Side-chain swaps in a minibinder against a flavodoxin-like protein

The target is a flavodoxin-like domain-containing protein from the DPANN group.

Target sequence: MKSNPKILIVFYSRTGTTKKAVWAILNSLTSFIKSKKINVDIEEIIDTKDRSGAIGYLFAGKDATLKSLTRIKKSRYNSAKYDLIIIGTPVWAFTMSTPIRTYILQNKAKLNPSAKAAFFCTQGGSGSERTFREMEKVCGKKPVALLELTTKEVMQNLSEKKVRGFVERILM

Starting binder sequence: MKNLSRRARFAIRYLEEKGLHEEAEVLEEIFEKGVPSKEDQDRFARRLLREHFGISDEEFDARARR

Here is the predicted structure of the unmutated complex.
């Protein structure tokens, strides 16, 4: 890793759990790179499709299962300019969320060939291993680190040790 | 309904009994095309019924045995 890498954190969060995980990661990164300017940009992916309620939950699962795409708002940050991209997703029906799949497919050709990737997910039951395998496949980059967090771990602030381990693997 | 767990079948039946036929078809499609393990099917079904239909874990387990 370069001595002062440019880091992009890209995530989607339907109910806020994944967004909270991003803050835990950012806090840990800051404590590791405290002697240098923080060079982290955060891109929250905005899905234009309404996914509220029980019906929204099931149709979100169907979209993810079918590997569908969605309409997402234009990115604020140019992914080509980063040394490390950290991509975070809730698990939907045992795979990445549809907004994250859409983002990866729209941006993978633009990524710096030497850029490193790392993945994290938030899950309420299971599916993290399949999610990470599919993210690697779609992204075309082998992740340097993986982080799985449960909703409970995130919402009850029980993630610090796991997050620190993830950040350490990223900064090696 | 190949290789569906007992709990997955209960969740589909529950939606059908509630008149939510399209939702039941969507759930079945998720399991058929996503091909999750029976353990993953159980976890997905349990979460769906608990969070969106108010079915406790105890009630879910008891009714899925039928």
């Amino acid at each position: 890793m370069k001595s002062n890498p440019k880091i992009l954190i890209v995530f989607y969060s339907r109910t806020g759990t994944t967004k909270k995980a991003v803050w835990a990661i950012l806090n840990s990164l800051t404590s590791f790179i405290k002697s240098k300017k923080i060079n982290v940009d955060i891109e929250e992916i905005i899905d234009t499709k309404d996914r509220s309620g029980a019906i929204g939950y099931l149709f979100a699962g169907k979209d993810a299962t079918l590997k569908s795409l969605t309409r997402i708002k234009k990115s604020r940050y140019n992914s080509a300019k980063y040394d490390l991209i950290i991509i975070g997703t809730p698990v939907w029906a045992f795979t990445m969320s549809t907004p994250i799949r859409t983002y990866i497919l729209q941006n993978k050709a633009k990524l710096n060939p030497s850029a490193k990737a790392a993945f994290f997910c938030t899950q309420g039951g299971s599916g993290s291993e399949r999610t990470f395998r599919e993210m690697e496949k779609v992204c075309g980059k082998k992740p340097v680190a993986l982080l799985e967090l449960t909703t409970k771990e995130v919402m009850q602030n029980l993630s610090e040790k796991k997050v620190r381990g993830f950040v350490e693997r990223i900064l090696m | 309904m190949k290789n569906l767990s007992r709990r997955a079948r209960f969740a589909i039946r529950y939606l059908e009994e509630k008149g939510l036929h399209e939702e039941a078809e969507v759930l079945e499609e998720i399991f058929e095309k996503g091909v999750p393990s029976k353990e993953d099917q159980d976890r997905f079904a349990r979460r769906l019924l608990r969070e969106h239909f108010g079915i406790s874990d105890e009630e879910f387990d008891a009714r899925a045995r039928r």

All structures and binding outcomes described here are computed predictions, and none comes from a laboratory measurement.

The starting binder serves as the template, and the first step swaps D to T at position 40, in its third helix. D40 rests against the target's F94 and hydrogen-bonds to its S126. The predicted effect is strongly negative. The model cannot place the variant reliably, so its contacts are unknown. Threonine is shorter, uncharged and branched near the backbone, and probably cannot reproduce the carboxylate's bond to S126. D40 stays.

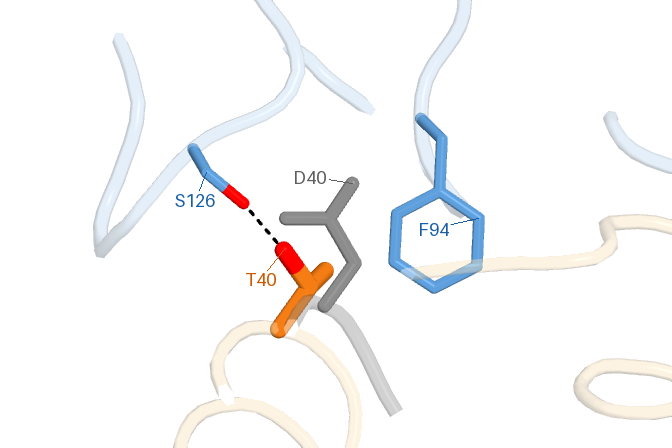
D to T at position 40 beside target F94 and S126, with the old side chain in gray, the new one in orange and target residues in blue. Only one of the repeated predictions is pictured each time, with dashes for its possible hydrogen bonds; the text follows the consensus of the predictions, so the two can differ.

The next step swaps E to L at position 23, in the binder's second helix, where the glutamate lies against the target's I55 and L58. Predicted binding is essentially unchanged. Leucine keeps these neighbors and reaches target F59, while binder V35 gains contact with target F94. A nonpolar side chain seems a natural match for this patch, but the added contacts bring no clear benefit, and the template keeps E23.

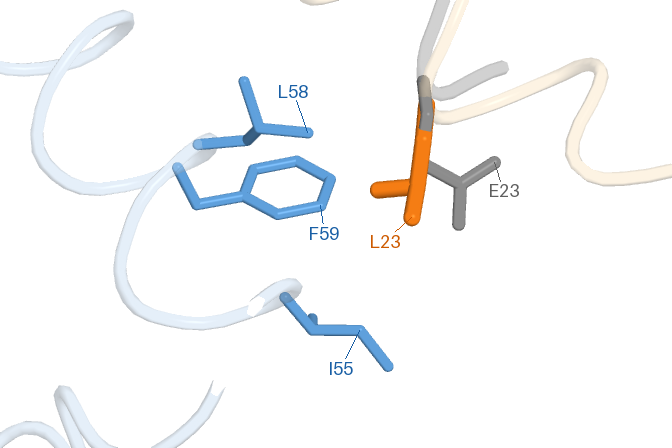
E to L at position 23, with target I55, L58 and F59.

Further along that helix comes E to D at position 29. E29 leans on the target's K62 and forms a salt bridge with it. This swap is predicted to weaken binding and is dropped. No dependable binding arrangement emerges. Aspartate has the same charge but is one carbon shorter, so it may struggle to reach the lysine, and it is also less favorable in a helix.

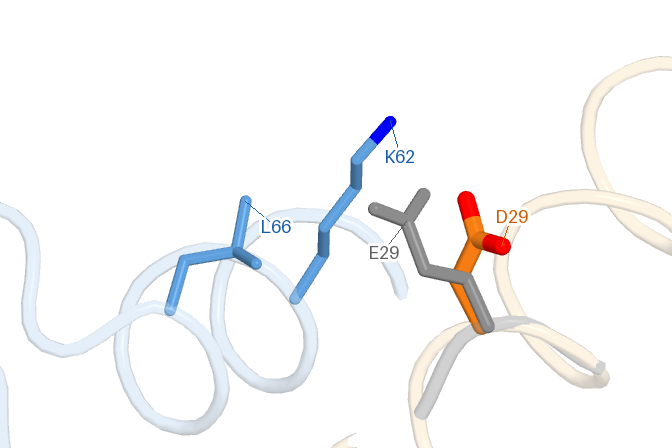
E to D at position 29, with target K62 and L66.

In the binder's third helix, the next swap is F to K at position 44. The phenylalanine ring sits against the target's Y57, A93 and F94. Predicted binding is greatly impaired, and the variant's placement is uncertain. A flexible, charged chain is probably a poor substitute for a flat ring among these largely nonpolar neighbors. The template keeps F44.

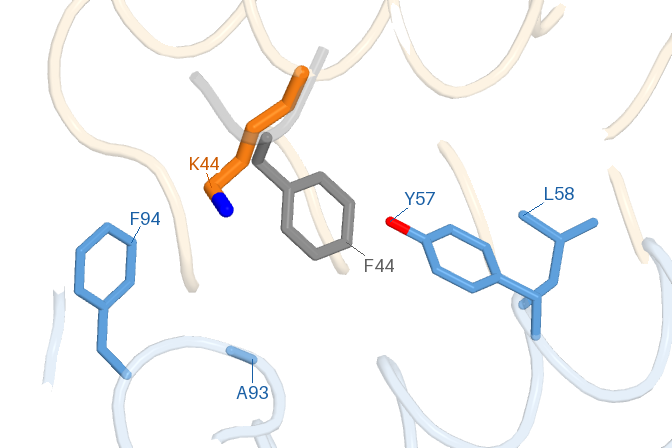
F to K at position 44, with target Y57, L58, A93 and F94.

The following step swaps E to P at position 22, a second-helix residue that touches the target's F59. The predicted effect is negative and large, so the swap is discarded. The model finds no convincing way to seat this variant. Proline lacks the backbone hydrogen that helical bonding uses, so the cause may be a distorted helix more than a lost contact.

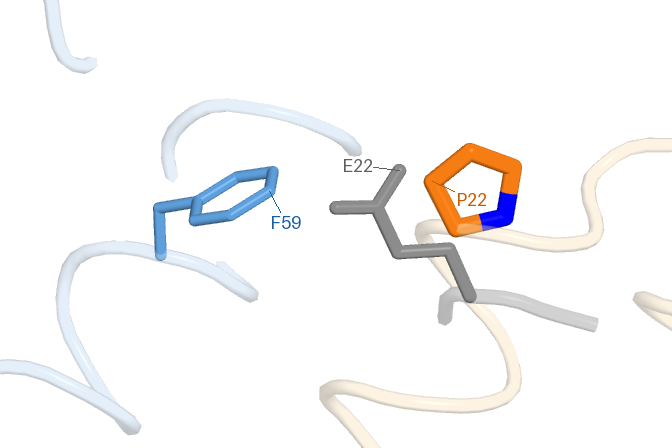
E to P at position 22, with target F59.

Next is H to Y at position 52, in the binder's third helix, where histidine contacts the target's A54 and Y57. The prediction hardly moves. Tyrosine retains both neighbors, touches target G53 and hydrogen-bonds to target R14. The site appears to have room for a larger ring, though a new hydrogen bond may do little more than replace one with water. H52 remains.

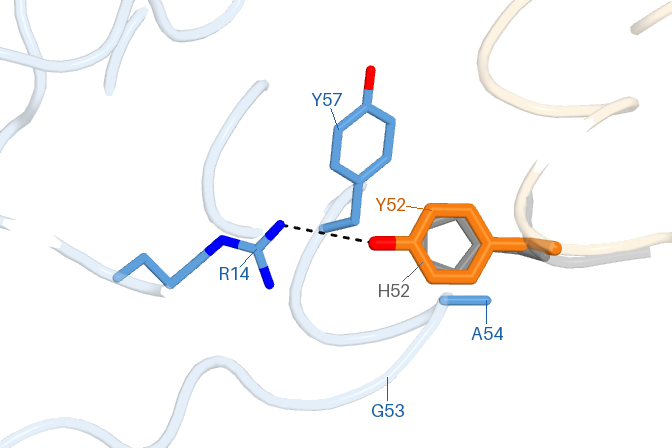
H to Y at position 52, with target R14, G53, A54 and Y57.

Another step swaps F to L at position 44, replacing the ring that meets the target's Y57, A93 and F94. It is predicted to weaken binding sharply, and the modelled complex is too uncertain to show contacts. Since leucine is also nonpolar, hydrophobicity alone seems insufficient here, and the ring's size and flat shape probably matter. The template is unchanged.

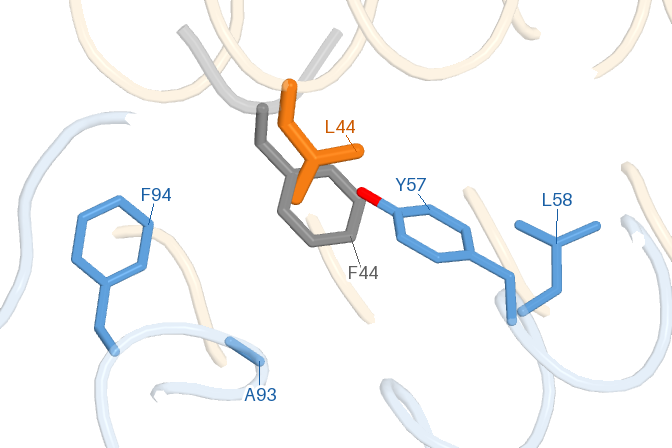
F to L at position 44, with target Y57, L58, A93 and F94.

The next step combines D to A at position 40, F to M at position 44 and H to D at position 52. Among target residues, D40 contacts F94 and S126, F44 contacts Y57, A93 and F94, and H52 contacts A54 and Y57. Together the swaps are predicted to impair binding severely, and none is kept. No reliable placement is found. Losing both the bond to S126 and the ring at position 44 is a plausible cause, but the blame cannot be divided.

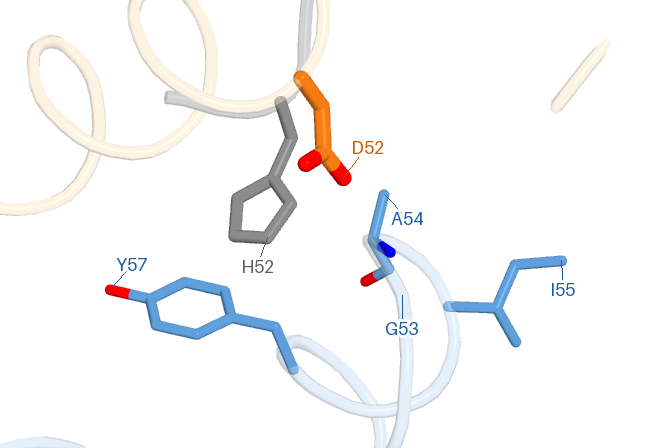
H to D at position 52, with the variant laid onto the earlier design's pose beside target G53, A54, I55 and Y57.

Back in the binder's second helix, a step swaps I to H at position 30. I30 lies over the target's G61 and K62. The predicted effect is strongly negative, and the model cannot settle on a bound position. Glycine has no side chain, which lets a nonpolar group nestle close to the target's helix, and a polar ring probably fits that spot poorly. I30 is retained.

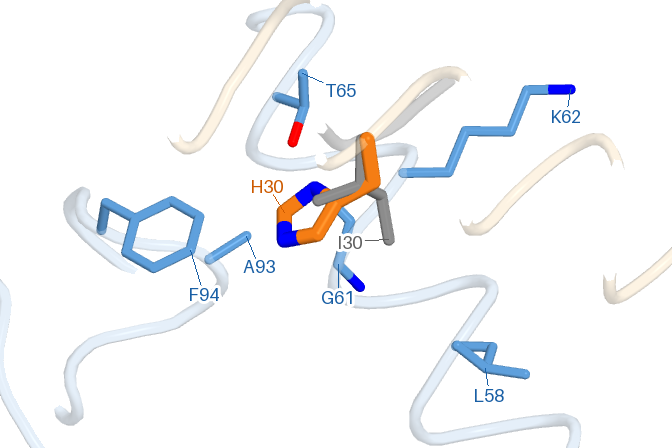
I to H at position 30, with the variant laid onto the earlier design's pose near target L58, G61, K62 and F94.

The following step joins E to F at position 23, L to F at position 27 and F to T at position 44. E23 touches the target's I55 and L58, L27 also touches L58, and F44 meets Y57, A93 and F94. The set is predicted to weaken binding greatly and is set aside. Its contacts cannot be read with confidence. The new rings may crowd target L58, but losing the ring at position 44 could suffice, so neither new phenylalanine can be judged alone.

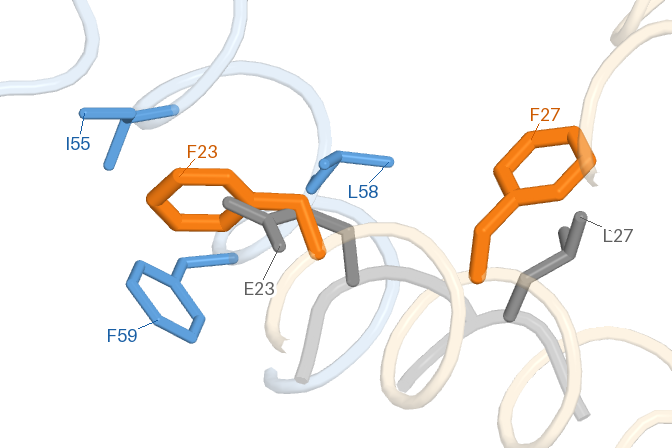
E to F at position 23 and L to F at position 27, with target I55, L58 and F59.

Next comes F to Y at position 44, again at the ring bordered by the target's Y57, A93 and F94. This swap is predicted to improve binding, and the variant becomes the template. Tyrosine keeps the same neighbors, and binder R47 gains contact with target G124. Preserving the aromatic ring likely explains why the swap is tolerated. No hydrogen bond to the target appears for the hydroxyl, so the source of the gain is less clear.

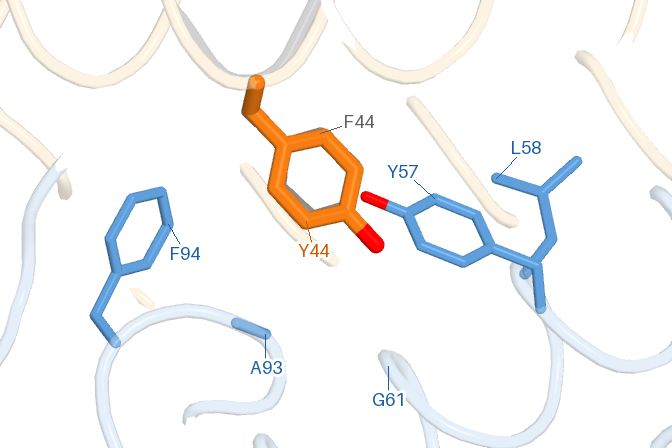
F to Y at position 44, with target Y57, L58, G61, A93 and F94.

On this template, a step swaps V to A at position 35, in the loop between the binder's second and third helices. V35 only grazes the target's R130. The predicted effect is neutral. Alanine makes no lasting contact with the target, which suggests that valine's light touch contributes little. The template keeps V35.

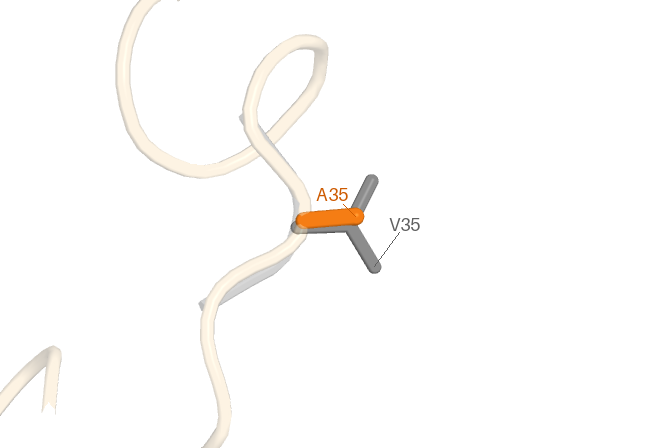
V to A at position 35, with no target residue close enough to be drawn.

The next step repeats E to L at position 23, now with Y44 in place. The glutamate still lies against the target's I55 and L58. This time the predicted effect is positive, and L23 enters the template. Leucine again extends the contact to target F59, plausibly covering the nonpolar patch better than a charged group does. Its own contacts match those in the earlier attempt and do not explain the different outcome. A swap's value may depend on the rest of the binder.

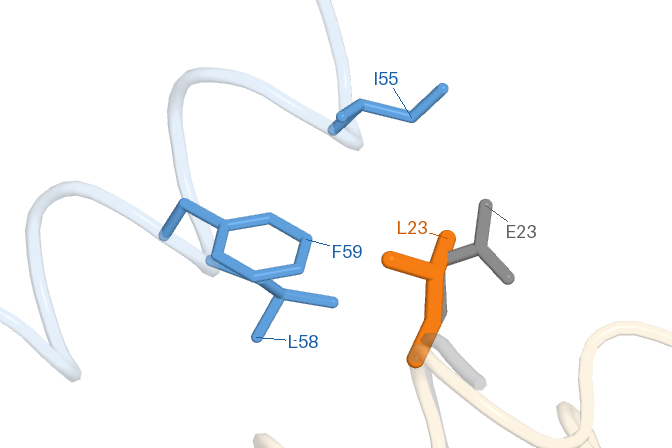
E to L at position 23 in the Y44 template, with target I55, L58 and F59.

In the binder's third helix, the following swap is R to I at position 43. R43 lies along the target's G125 and S126 and hydrogen-bonds to the backbone of G125. The change is predicted to strengthen binding and is carried forward. Isoleucine touches only G125, without the hydrogen bond, and binder P36 loses contact with target F94. A contact tally would not suggest a gain. Perhaps a compact side chain settles against this glycine-rich loop at less cost than a long, flexible, charged one.

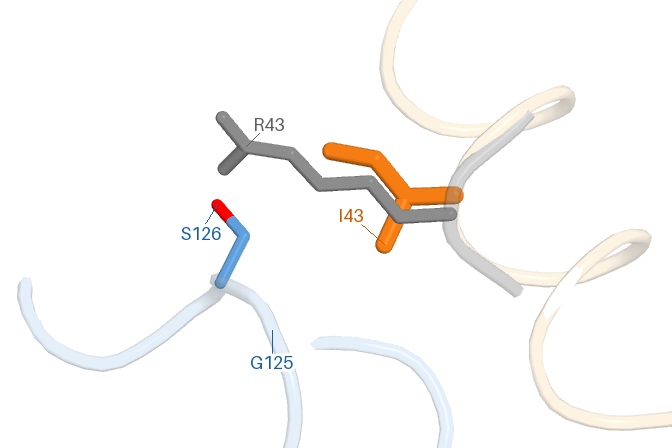
R to I at position 43, with target G125 and S126.

The next step combines K to E at position 2, R to N at position 47 and H to Q at position 52. K2, in a loop, has no regular contact with the target. In the third helix, R47 brushes the target's Y57 and G124, and H52 rests on its A54 and Y57. The combination is predicted to improve binding, and all three swaps join the template.

E2 still makes no stable contact. N47 hydrogen-bonds to the backbone of target G124, and Q52 to the backbone of target A54 while keeping histidine's neighbors. Binder D40 also regains its bond to target S126, which was absent from the preceding template. Amide side chains pair well with exposed backbone groups and may explain the gain, but no single swap can be credited.

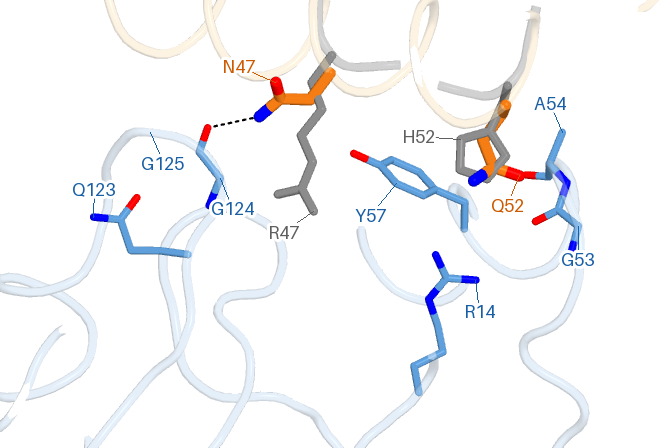
R to N at position 47 and H to Q at position 52, with nearby target residues including A54, Y57, G124 and G125.

A further step swaps Y to L at position 44, where tyrosine contacts the target's Y57, A93 and F94. The predicted effect is strongly negative, and Y44 stays. Leucine holds on to F94 but loses Y57 and A93. This supports the idea that a ring is needed to span the gap between the target's helix and its neighboring loop.

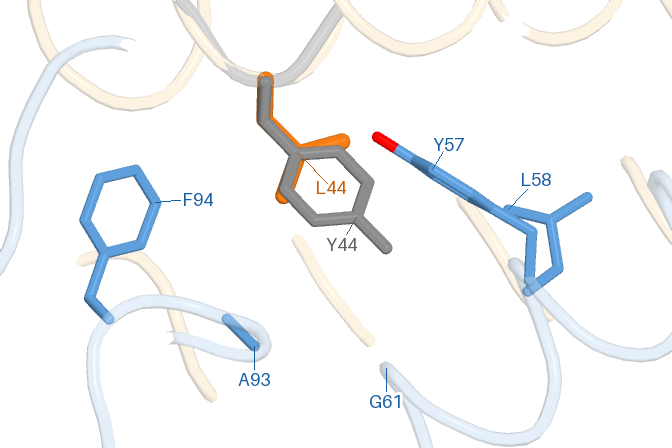
Y to L at position 44, with target Y57, L58, G61, A93 and F94.

In the binder's first helix, a step swaps L to F at position 15. L15 makes only glancing contact with the target's L58. The swap is predicted to impair binding substantially and is not kept. Phenylalanine presses more fully against L58, but binder N47 loses its bond to the backbone of target G124. The bulkier ring may shift the binder's helices and disturb the fit elsewhere.

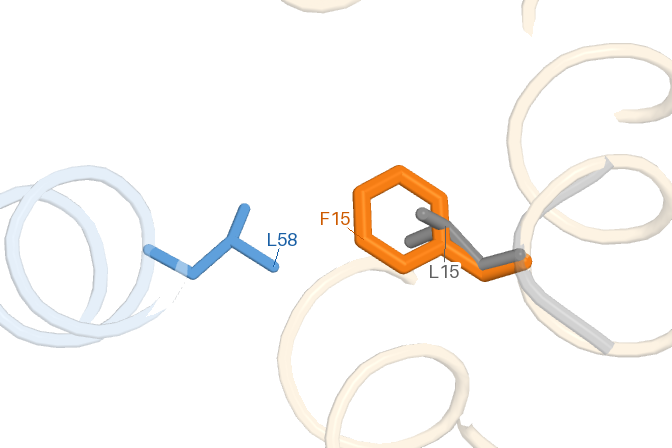
L to F at position 15, with target L58.

The best design overall carries E2, L23, I43, Y44, N47 and Q52. It is predicted to bind far better than the starting binder, and its interface is modelled with confidence.

Final binder sequence: MENLSRRARFAIRYLEEKGLHELAEVLEEIFEKGVPSKEDQDIYARNLLREQFGISDEEFDARARR

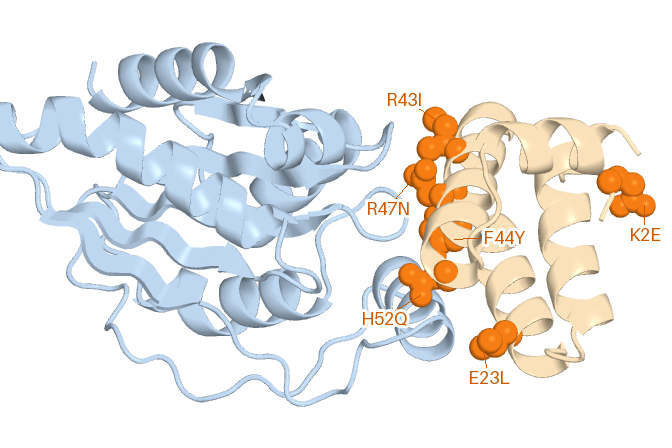
The final complex, with the target in pale blue, the binder in pale orange and side chains that differ from the start as orange spheres.

Against this target, the predictions favor a nonpolar center with well-placed polar contacts around it. Binder position 44 calls for an aromatic ring, with tyrosine ahead of phenylalanine, spanning the target's Y57, A93 and F94. Binder L23, V26, L27, I30 and L48 cover the target's helical face from I55 to K62, although the predicted benefit of L23 appears only with Y44 present. At position 43, isoleucine is preferred to arginine against target G125.

Around this center, the predictions favor keeping binder E29 for its salt bridge to target K62 and binder D40 for its hydrogen bond to target S126. Amides at positions 47 and 52 reach the target's backbone at G124 and A54, though their support comes only from a combined step. The choices to avoid are a nonaromatic residue at position 44, shorter side chains at 29 and 40, histidine at 30, proline at 22 and phenylalanine at 15. Extra contacts alone do not ensure better predicted binding.